Side-chain swaps in an antibody Fv modelled against a Pseudomonas antitoxin domain

The starting design is an antibody Fv that sits against a mostly helical surface of its target, the antitoxin Xre/MbcA/ParS-like toxin-binding domain-containing protein from Pseudomonas. All structures and binding outcomes here are computed, and none has been measured.

Target sequence: MAKNANHWEQEAQRTLRVVETMDYATSVFGNRGLAARWMHQPARGLNRRTPIELVLTDRDGCEAVLNYLGRIEYGVYC

Starting design: VH: EVKLVESGGGLVKPGGSLKLSCTASGITYDNPVQSWVRQIPEKRLEWVASIRRGSRTFYPDSVKGRFTISRDNVRNILYLQMSSLRSEDTALYYCARDALLYYWGQGTLVTVSS VL: DIVMTQAAFSNPVTLGTSASISCRSTKSYLDSDGNTDLYWYLQKPGQSPQLLIYQLSNRFSGVPDRFSSSGSGTDFTLRISRVEAEDVGVYYCAQKYNNHFTFGGGTKLEIK

This is the structural model for those sequences.
């Protein structure tokens, strides 16, 4: 496989992670604008990193954000 | 490379039932958005079901109550249980993956005819 | 209930010229910043649909820059500059809203 083909695949995967996370965040917050703002602000539950930064890094970062969103959606209890 | 393969299509009488499967291989991850989209031969695409994280499901009115999407994330298998089938359900059924409908299989044909 | 409308055929185009494909919706679900979640897919003969454009105007990874998409309200256009033989197929628009998708009827692009 050519290096350029691997580059396009990696870019595609980053895009898919962002869209997946934005779709879930929009469902959780009820509003795409709120979700977008949340994605770009540091979060305590993510060790003060921004969700978008983690999502763009790799699948593990994306899963951390998705799991945090799951806790927000269902985590009324402490 | 992600690859999706549908199966379980066939000929069914009106009022009958059929269960479709979609297996995924390649680089995959847990709890993606997964969908079924059907294509009336050589024409229109119609979205018929999605399942997303938290096992939430979504259907258009045309199939709601008759179709059930489900999945086994351990085996990477997506299902569509169809019941009360009608002639207008005749189509090529694709499974598709991710929120953008980026990955598609090649489809499995369902024919509903007396 | 949204209906997405496309003409079934574009005029056949000469290789190297431009084509436009129109899509109209009966309603656009706008998010808080006024954007329609509009998609374009190409289905080449004998193949499954492939994603070209997402979220109104974003080209997906690897899609040539001769593809562009624009629109507002209920009217949307896909433009293809310098049409190539590999662009032959059926182009579908779609709107995503509330985790639902509605596809247009498809527009077949033919080369003269």
């Amino acid at each position: 496989m050519a290096k350029n083909a691997n580059h396009w695949e990696q870019e595609a995967q980053r895009t898919l992670r962002v869209v997946e996370t934005m779709d879930y965040a929009t469902s959780v917050f009820g509003n795409r604008g709120l979700a977008a703002r949340w994605m770009h602000q540091p979060a305590r539950g993510l060790n003060r990193r921004t969700p978008i930064e983690l999502v763009l890094t790799d699948r593990d970062g994306c899963e951390a954000v998705l799991n945090y969103l799951g806790r927000i959606e269902y985590g009324v209890y402490c | 490379e992600v690859k999706l393969v549908e199966s379980g299509g066939g000929l069914v009488k009106p009022g009958g039932s059929l269960k479709l499967s979609c297996t995924a291989s390649g680089i995959t991850y847990d709890n993606p958005v997964q969908s079924w989209v059907r294509q009336i031969p050589e024409k229109r695409l119609e979205w018929v079901a999605s399942i997303r994280r938290g096992s939430r499901t979504f259907y258009p009115d045309s199939v709601k109550g008759r179709f059930t999407i489900s999945r086994d994330n351990v085996r990477n298998i997506l299902y569509l249980q169809m019941s009360s089938l009608r002639s207008e359900d005749t189509a090529l059924y694709y499974c598709a993956r991710d929120a953008l409908l980026y990955y598609w299989g090649q489809g499995t044909l369902v024919t509903v005819s007396s | 209930d949204i209906v997405m409308t496309q003409a079934a055929f574009s005029n056949p185009v000469t290789l190297g010229t431009s084509a436009s494909i129109s899509c109209r919706s009966t309603k656009s679900y706008l998010d808080s910043d006024g954007n329609t979640d509009l998609y374009w897919y190409l289905q080449k003969p004998g193949q499954s649909p492939q994603l070209l454009i997402y979220q109104l105007s974003n080209r997906f990874s690897g899609v040539p820059d001769r593809f562009s998409s624009s629109g507002s309200g209920t009217d949307f256009t896909l433009r293809i500059s310098r049409v190539e033989a590999e662009d032959v197929g059926v182009y579908y628009c779609a709107q995503k809203y509330n985790n639902h998708f509605t596809f247009g009827g498809g527009t077949k692009l033919e080369i003269k």

Residues are numbered sequentially along each chain, without an antibody numbering scheme. Heavy Asp98, Leu100, Tyr102 and Tyr103, all in CDR-H3, gather around target Leu16, while light Tyr54, Phe60 and Ser61 cover the same helix between target Trp8 and Val19. Salt bridges join heavy Arg53 to target Glu20 and Glu63, heavy Arg56 to target Glu73, light Asp31 to target Arg32, and light Lys96 to target Asp23. Each variant is made from the running best and compared with it.

Against the target, the light D37Q variant is predicted to perform on par with the starting design. Asp37, in CDR-L1, has no lasting contact with the target, and the longer, neutral glutamine only grazes target Arg32. The position appears too peripheral for this swap to matter, and it is not kept.

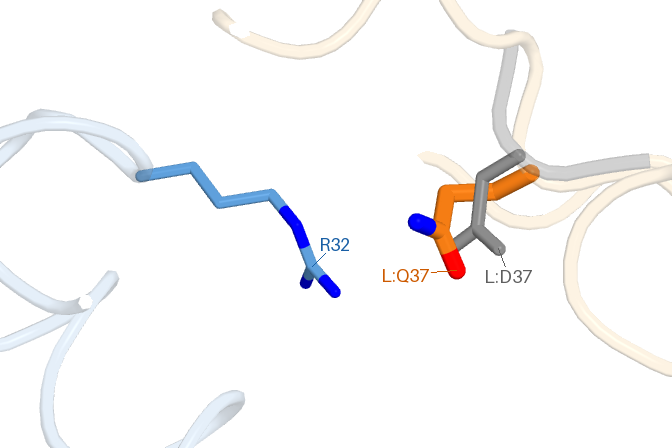
Light D37Q beside target Arg32, with the old side chain gray, the new one orange and target residues blue. In every panel, a dashed line is a polar contact in that particular model; a bond that most other predictions lack is treated as absent in the text.

If heavy G54V + light S61F is made, binding is predicted to be comparable. Valine in CDR-H2 turns a glancing contact with target Tyr74 into a fuller one. In CDR-L2, phenylalanine lies against target Trp8 and Glu11 but gives up the serine's hydrogen bond to the Trp8 backbone and its contact with Ala12. The gains and losses may cancel, and neither swap is kept.

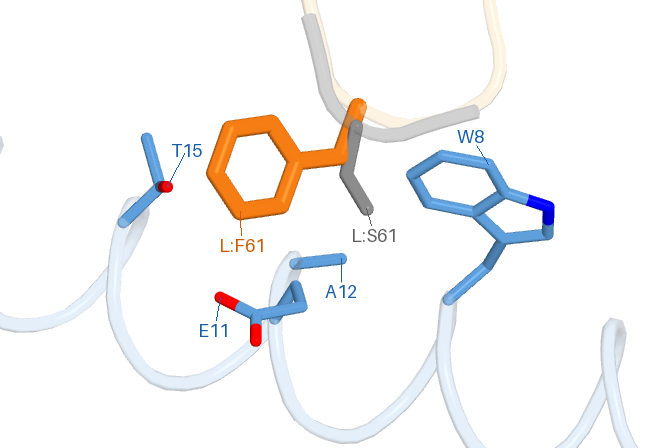
Light S61F with target Trp8, Glu11, Ala12 and Thr15.

Given heavy R53M + light Y54Q, the binder is expected to bind no differently. Methionine in CDR-H2 retains the arginine's contacts with target Tyr24 and Leu66, shedding both its salt bridges and its unfavorable closeness to target Arg59. Glutamine at the light framework position loses the tyrosine's contacts with target Thr15 and Val19. The pair is set aside, though it suggests those salt bridges are dispensable.

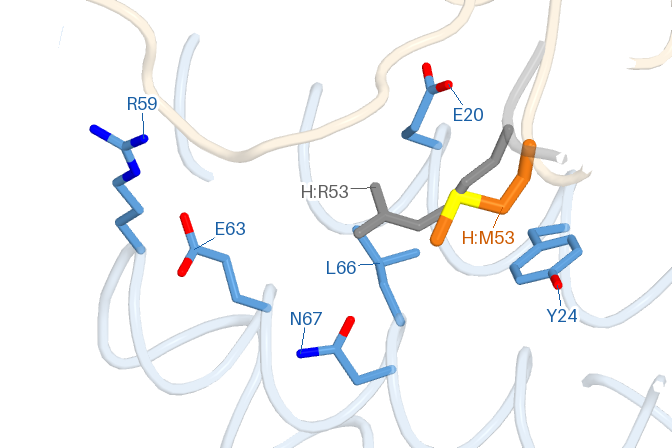
Heavy R53M with target Glu20, Tyr24, Arg59, Glu63 and Leu66.

Computationally, the binder carrying heavy R53S + light S61A binds more favorably than the running best. Of the arginine's partners, heavy Ser53 keeps only target Tyr24. Light Ala61 stays against target Glu11 and Ala12, without the hydrogen bond to Trp8. Meanwhile CDR-H1 settles differently: the heavy Ile27 backbone hydrogen-bonds to target Arg59, and heavy Tyr29 leaves Arg59 for Arg17 and Glu20. A small residue at heavy 53 may make room for this, although similar shifts accompanied the earlier, neutral pairs. Both swaps are carried forward, with the credit unassigned.

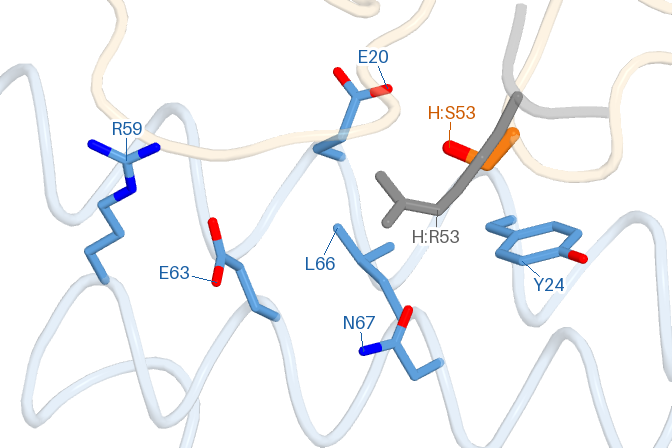
Heavy R53S with target Glu20, Tyr24, Arg59, Glu63 and Leu66.

Predicted affinity for heavy Y29K + Y103N is severely compromised. Tyr29 had lain among target Arg17, Glu20, Cys62 and Leu66, hydrogen-bonding to Glu20, while Tyr103 had covered target Leu16 and hydrogen-bonded to Gln13. The variant cannot be placed reliably on the target, so its new contacts are unknown. Losing two aromatic rings at once plausibly removes too much contact surface, and both tyrosines stay.

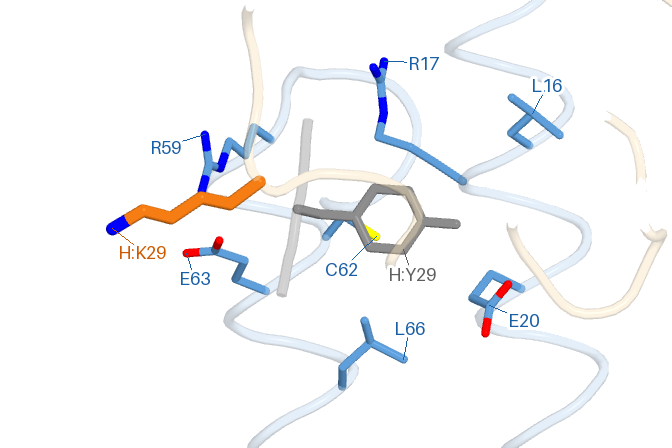
Heavy Y29K, with the variant laid onto the earlier design's pose, near target Arg17, Glu20, Cys62 and Leu66.

The light N35Y variant is predicted to match the running best. Neither asparagine nor tyrosine makes a persistent target contact from this CDR-L1 position. The larger ring seems to have nothing within reach, and the swap is dropped.

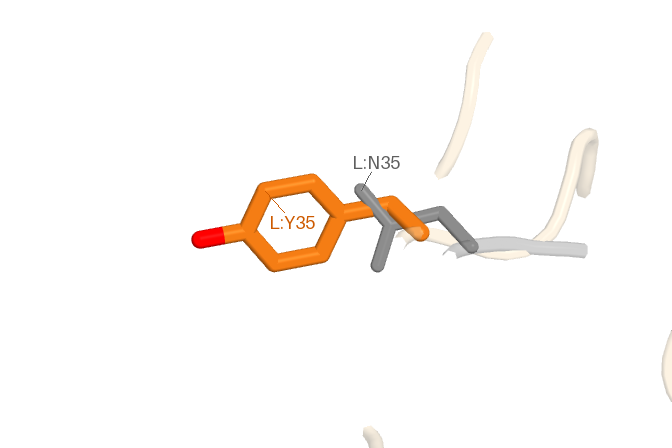
Light N35Y, with no target residue close enough to be drawn.

With heavy T28E + D98Y, binding is expected to be better. Glu28 in CDR-H1 still touches target Gln13 but lacks the threonine's hydrogen bonds to Gln13 and, through the backbone, to Arg59. In CDR-H3, Asp98 touched only target Leu16, whereas Tyr98 spans Leu16 and Glu20, and heavy Tyr29 withdraws from Glu20. An uncharged ring should suit a leucine flanked by a glutamate better than a carboxylate does, but the swaps are not tested separately. Both enter the running best.

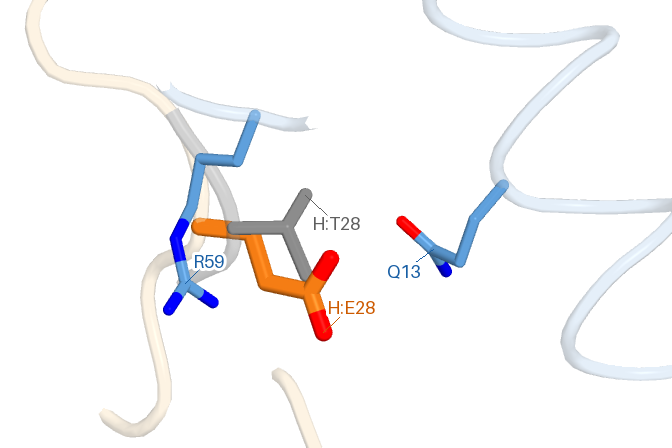
Heavy T28E with target Gln13 and Arg59.

If the binder is given heavy D30P + light A61S, the prediction is that it binds much as before. Proline removes a CDR-H1 negative charge near target Glu63 and scarcely contacts that residue. The restored serine keeps target Glu11 and Ala12 and hydrogen-bonds to the Ala12 backbone, while heavy Ala99 and Leu100 lose contact with target Glu20 and Leu16, respectively. Alanine and serine may be nearly equivalent at light 61. Neither swap is retained.

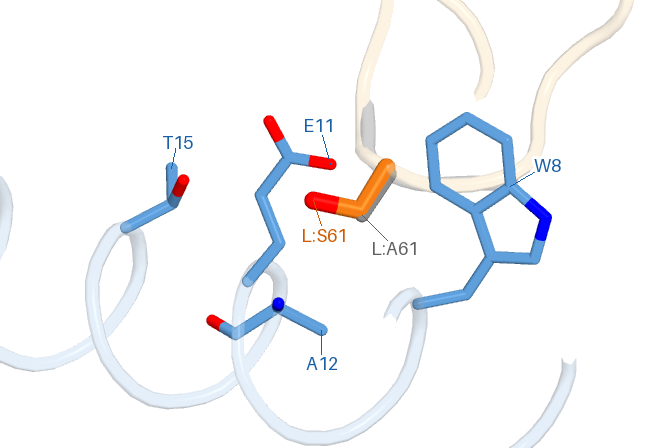
Light A61S with target Trp8, Glu11, Ala12 and Thr15.

The binder carrying heavy A99R + light D33Y is computed to bind less favorably than the running best. Arg99 in CDR-H3 keeps the alanine's backbone hydrogen bond to target Glu20, exchanges other contact with Glu20 for Val19, and adds a salt bridge to Asp23. Tyr33 in CDR-L1 loses the aspartate's faint contact with target Arg32. The contacts do not readily explain the decline, though Asp23 already has a partner in light Lys96. The pair is discarded.

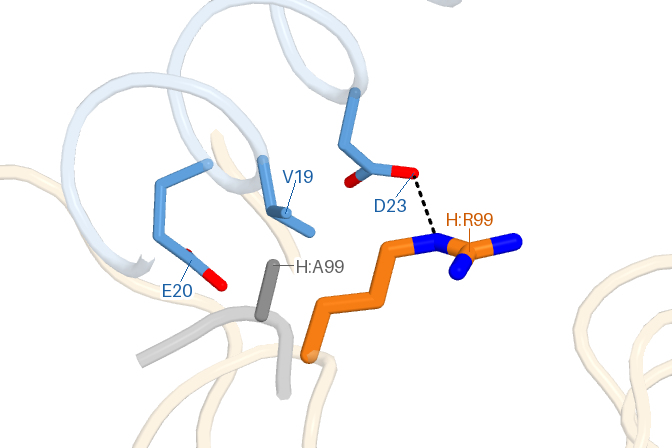
Heavy A99R with target Val19, Glu20 and Asp23.

Predicted affinity for heavy Y29W + A99K is reduced. Tryptophan reaches target Arg17, Glu20, Cys62 and Leu66, where the tyrosine in the current model touches only Cys62. Lysine behaves like the arginine before it, meeting target Val19 and forming a salt bridge with Asp23. Both variants with a long cation at heavy 99 decline, which suggests that the site prefers a small residue, although each carries a second swap. The running best is unchanged.

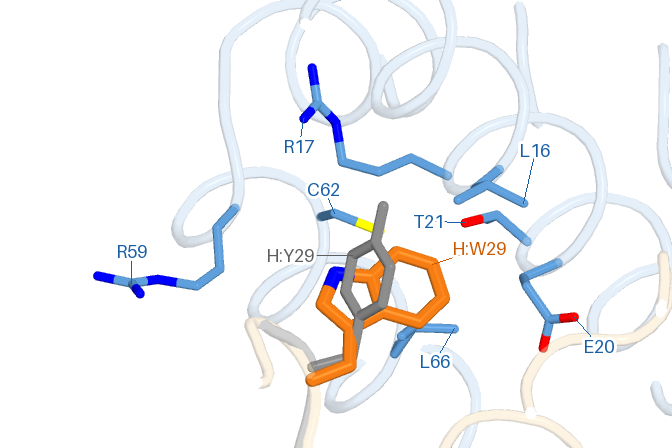
Heavy Y29W with target Arg17, Glu20, Cys62 and Leu66.

In the model, the heavy Y102W + light D31Y variant performs worse than the running best. Tryptophan holds on to target Leu16 and extends to Ala12, and heavy Ala99 loses some contact with target Glu20. Light Tyr31 rests against target Arg32 as the aspartate did, but without a complementary charge. Either crowding in CDR-H3 or the lost charge could be responsible, and neither swap is kept.

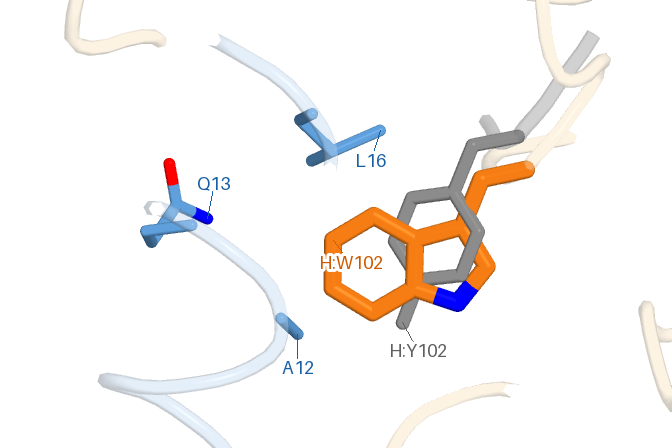
Heavy Y102W with target Ala12, Gln13 and Leu16.

If heavy P32V is made, binding is predicted to improve. Proline in CDR-H1 only brushes target Glu20, whereas valine sits firmly against it. Heavy Tyr29 gains a hydrogen bond to the target Arg59 backbone, and heavy Arg52 and Arg56 gain hydrogen bonds to target Ser27, although heavy Ala99 and Leu100 lose contacts with target Glu20 and Leu16. The gain belongs to this single swap and may reflect closer packing or release of proline's backbone constraint. Val32 is carried forward.

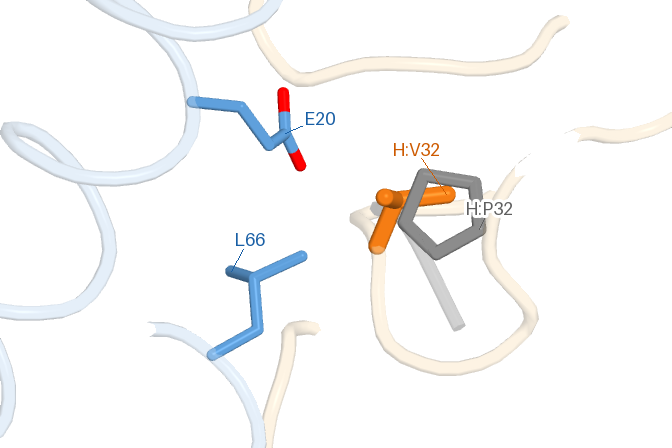
Heavy P32V with target Glu20 and Leu66.

Given heavy Y29F, the binder is expected to bind about equally well. Phenylalanine occupies the same site among target Arg17, Arg59, Cys62, Glu63 and Leu66, without the hydrogen bond to the Arg59 backbone, and heavy Glu28 picks up a salt bridge to Arg17. The hydroxyl therefore seems optional, but Tyr29 remains.

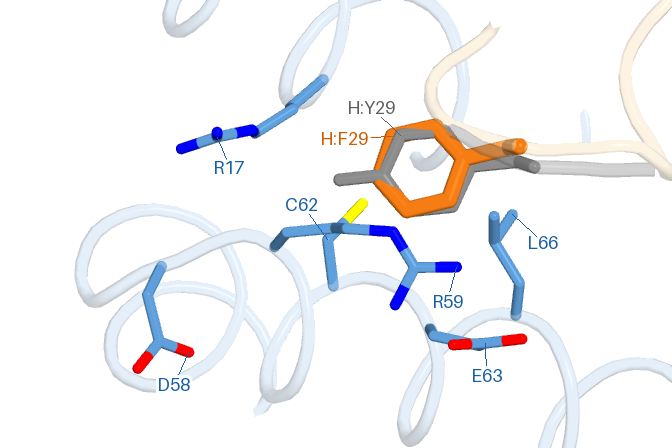
Heavy Y29F with target Arg17, Arg59, Cys62, Glu63 and Leu66.

Computationally, heavy R52M + light A61I compares unfavorably with the running best. Methionine in CDR-H2 touches target Tyr24 and Ser27 but cannot reproduce the arginine's salt bridge to Asp23 or its hydrogen bond to Ser27. Isoleucine adds target Trp8 to the alanine's contacts, and heavy Tyr29 loses part of its hold. Since a pair containing phenylalanine at light 61 was tolerated, the loss of arginine is the likelier cause. Both swaps are dropped.

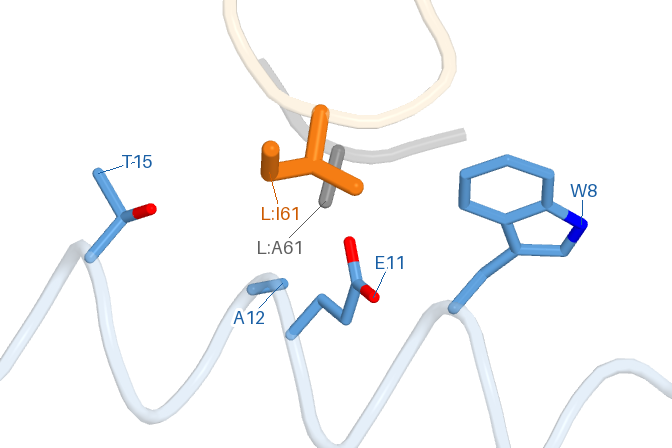
Light A61I with target Trp8, Glu11, Ala12 and Thr15.

Predicted affinity for heavy Y29R + R56N is essentially unaltered. Arg29 gives up the ring's contacts and makes only a hydrogen bond from its backbone to target Arg59. Asn56 in CDR-H2 replaces the salt bridge to target Glu73 with a hydrogen bond and loses Ser27. A new salt bridge from heavy Glu28 to target Arg59 may compensate, but the contacts do not fully explain the tolerance. The pair is not kept, though it hints that Y103N contributed to the earlier collapse with Y29K.

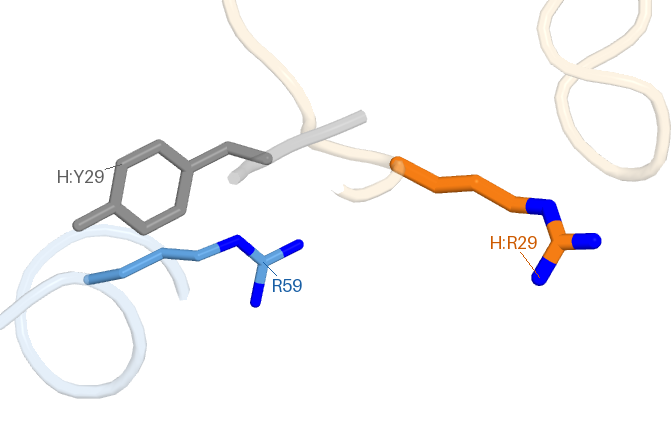
Heavy Y29R near target Arg59, with the old binder laid onto the new pose.

The heavy N31V + light F60Q variant is predicted to fall below the running best. Valine in CDR-H1 makes firmer contact with target Leu66 than asparagine did. In CDR-L2, however, Phe60 had covered target Ala12, Thr15 and Leu16, and glutamine only skims the first two. Uncovering this largely nonpolar patch is the more plausible cost, and the pair is discarded.

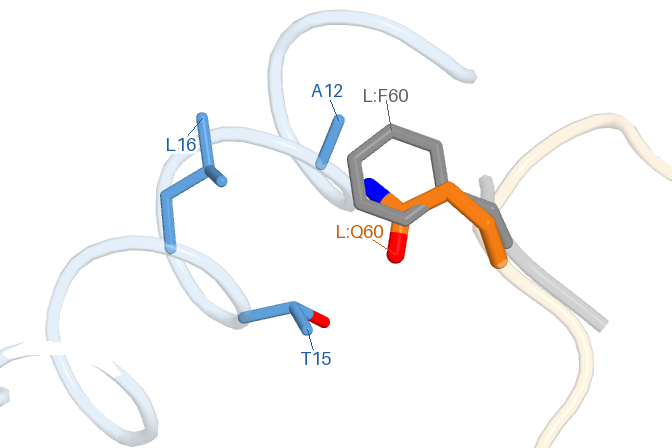
Light F60Q with target Ala12, Thr15 and Leu16.

With heavy V32I + Y98I, binding is expected to be far poorer. Ile32 meets target Glu20 as valine did, but Ile98 hardly reaches Leu16 and Glu20, which the tyrosine spanned. Heavy Glu28 and Tyr29 also lose interactions with target Arg59. Hydrophobicity alone appears insufficient at heavy 98, where a ring's reach may matter, although extra bulk at heavy 32 could contribute. Neither swap is kept.

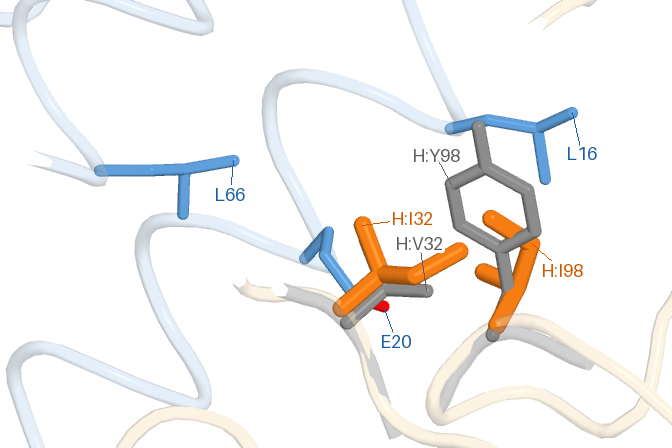
Heavy Y98I and V32I with target Leu16, Glu20 and Leu66.

If the binder is given heavy R52F, it is predicted to bind worse. Phenylalanine stays against target Ser27 but forms neither the hydrogen bond to it nor the salt bridge to Asp23, and heavy Glu28 loses contact with target Arg59. This single swap agrees with the methionine variant in suggesting that the site needs a charged hydrogen-bond donor. Arg52 stays.

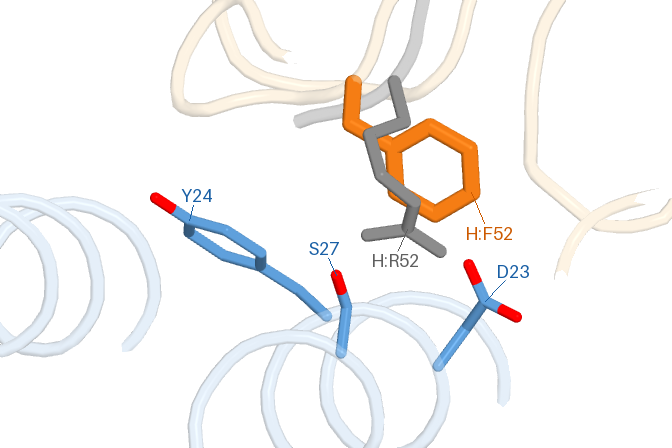
Heavy R52F with target Asp23, Tyr24 and Ser27.

The best design overall carries heavy T28E + P32V + R53S + D98Y and light S61A. It is predicted to bind far better than the starting design, and its interface is modelled with confidence.

Final design: VH: EVKLVESGGGLVKPGGSLKLSCTASGIEYDNVVQSWVRQIPEKRLEWVASIRSGSRTFYPDSVKGRFTISRDNVRNILYLQMSSLRSEDTALYYCARYALLYYWGQGTLVTVSS VL: DIVMTQAAFSNPVTLGTSASISCRSTKSYLDSDGNTDLYWYLQKPGQSPQLLIYQLSNRFAGVPDRFSSSGSGTDFTLRISRVEAEDVGVYYCAQKYNNHFTFGGGTKLEIK

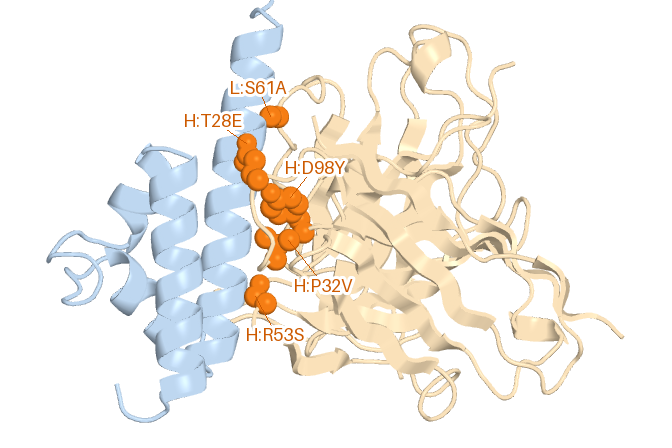
The whole final complex, with the target pale blue, the binder pale orange and the side chains that differ from the start shown as orange spheres.

The predictions favor a binder that covers the target helix from Ala12 to Glu20 with aromatic and nonpolar side chains. Heavy Tyr98, Tyr102 and Tyr103 and light Phe60 surround target Leu16, while heavy Val32 lies against Glu20 and the backbones of heavy Val33 and Ala99 hydrogen-bond to it. At target Asp23 and Ser27 the preference turns polar, for arginine at heavy 52, with light Lys96 also pairing with Asp23. Small residues appear to suit heavy 53 and 99, and alanine or serine serves at light 61. Heavy 29 accepts tyrosine or phenylalanine, and even arginine alongside R56N, while the swaps at light 35 and 37 offer nothing.

The predictions argue against nonpolar replacements for heavy Arg52, long cations at heavy 99 even when they add a salt bridge, and loss of the rings at heavy 98, heavy 103 or light 60. Only the benefit of heavy Val32 and the cost of replacing heavy Arg52 rest on single swaps; the other gains and losses are inferred from pairs.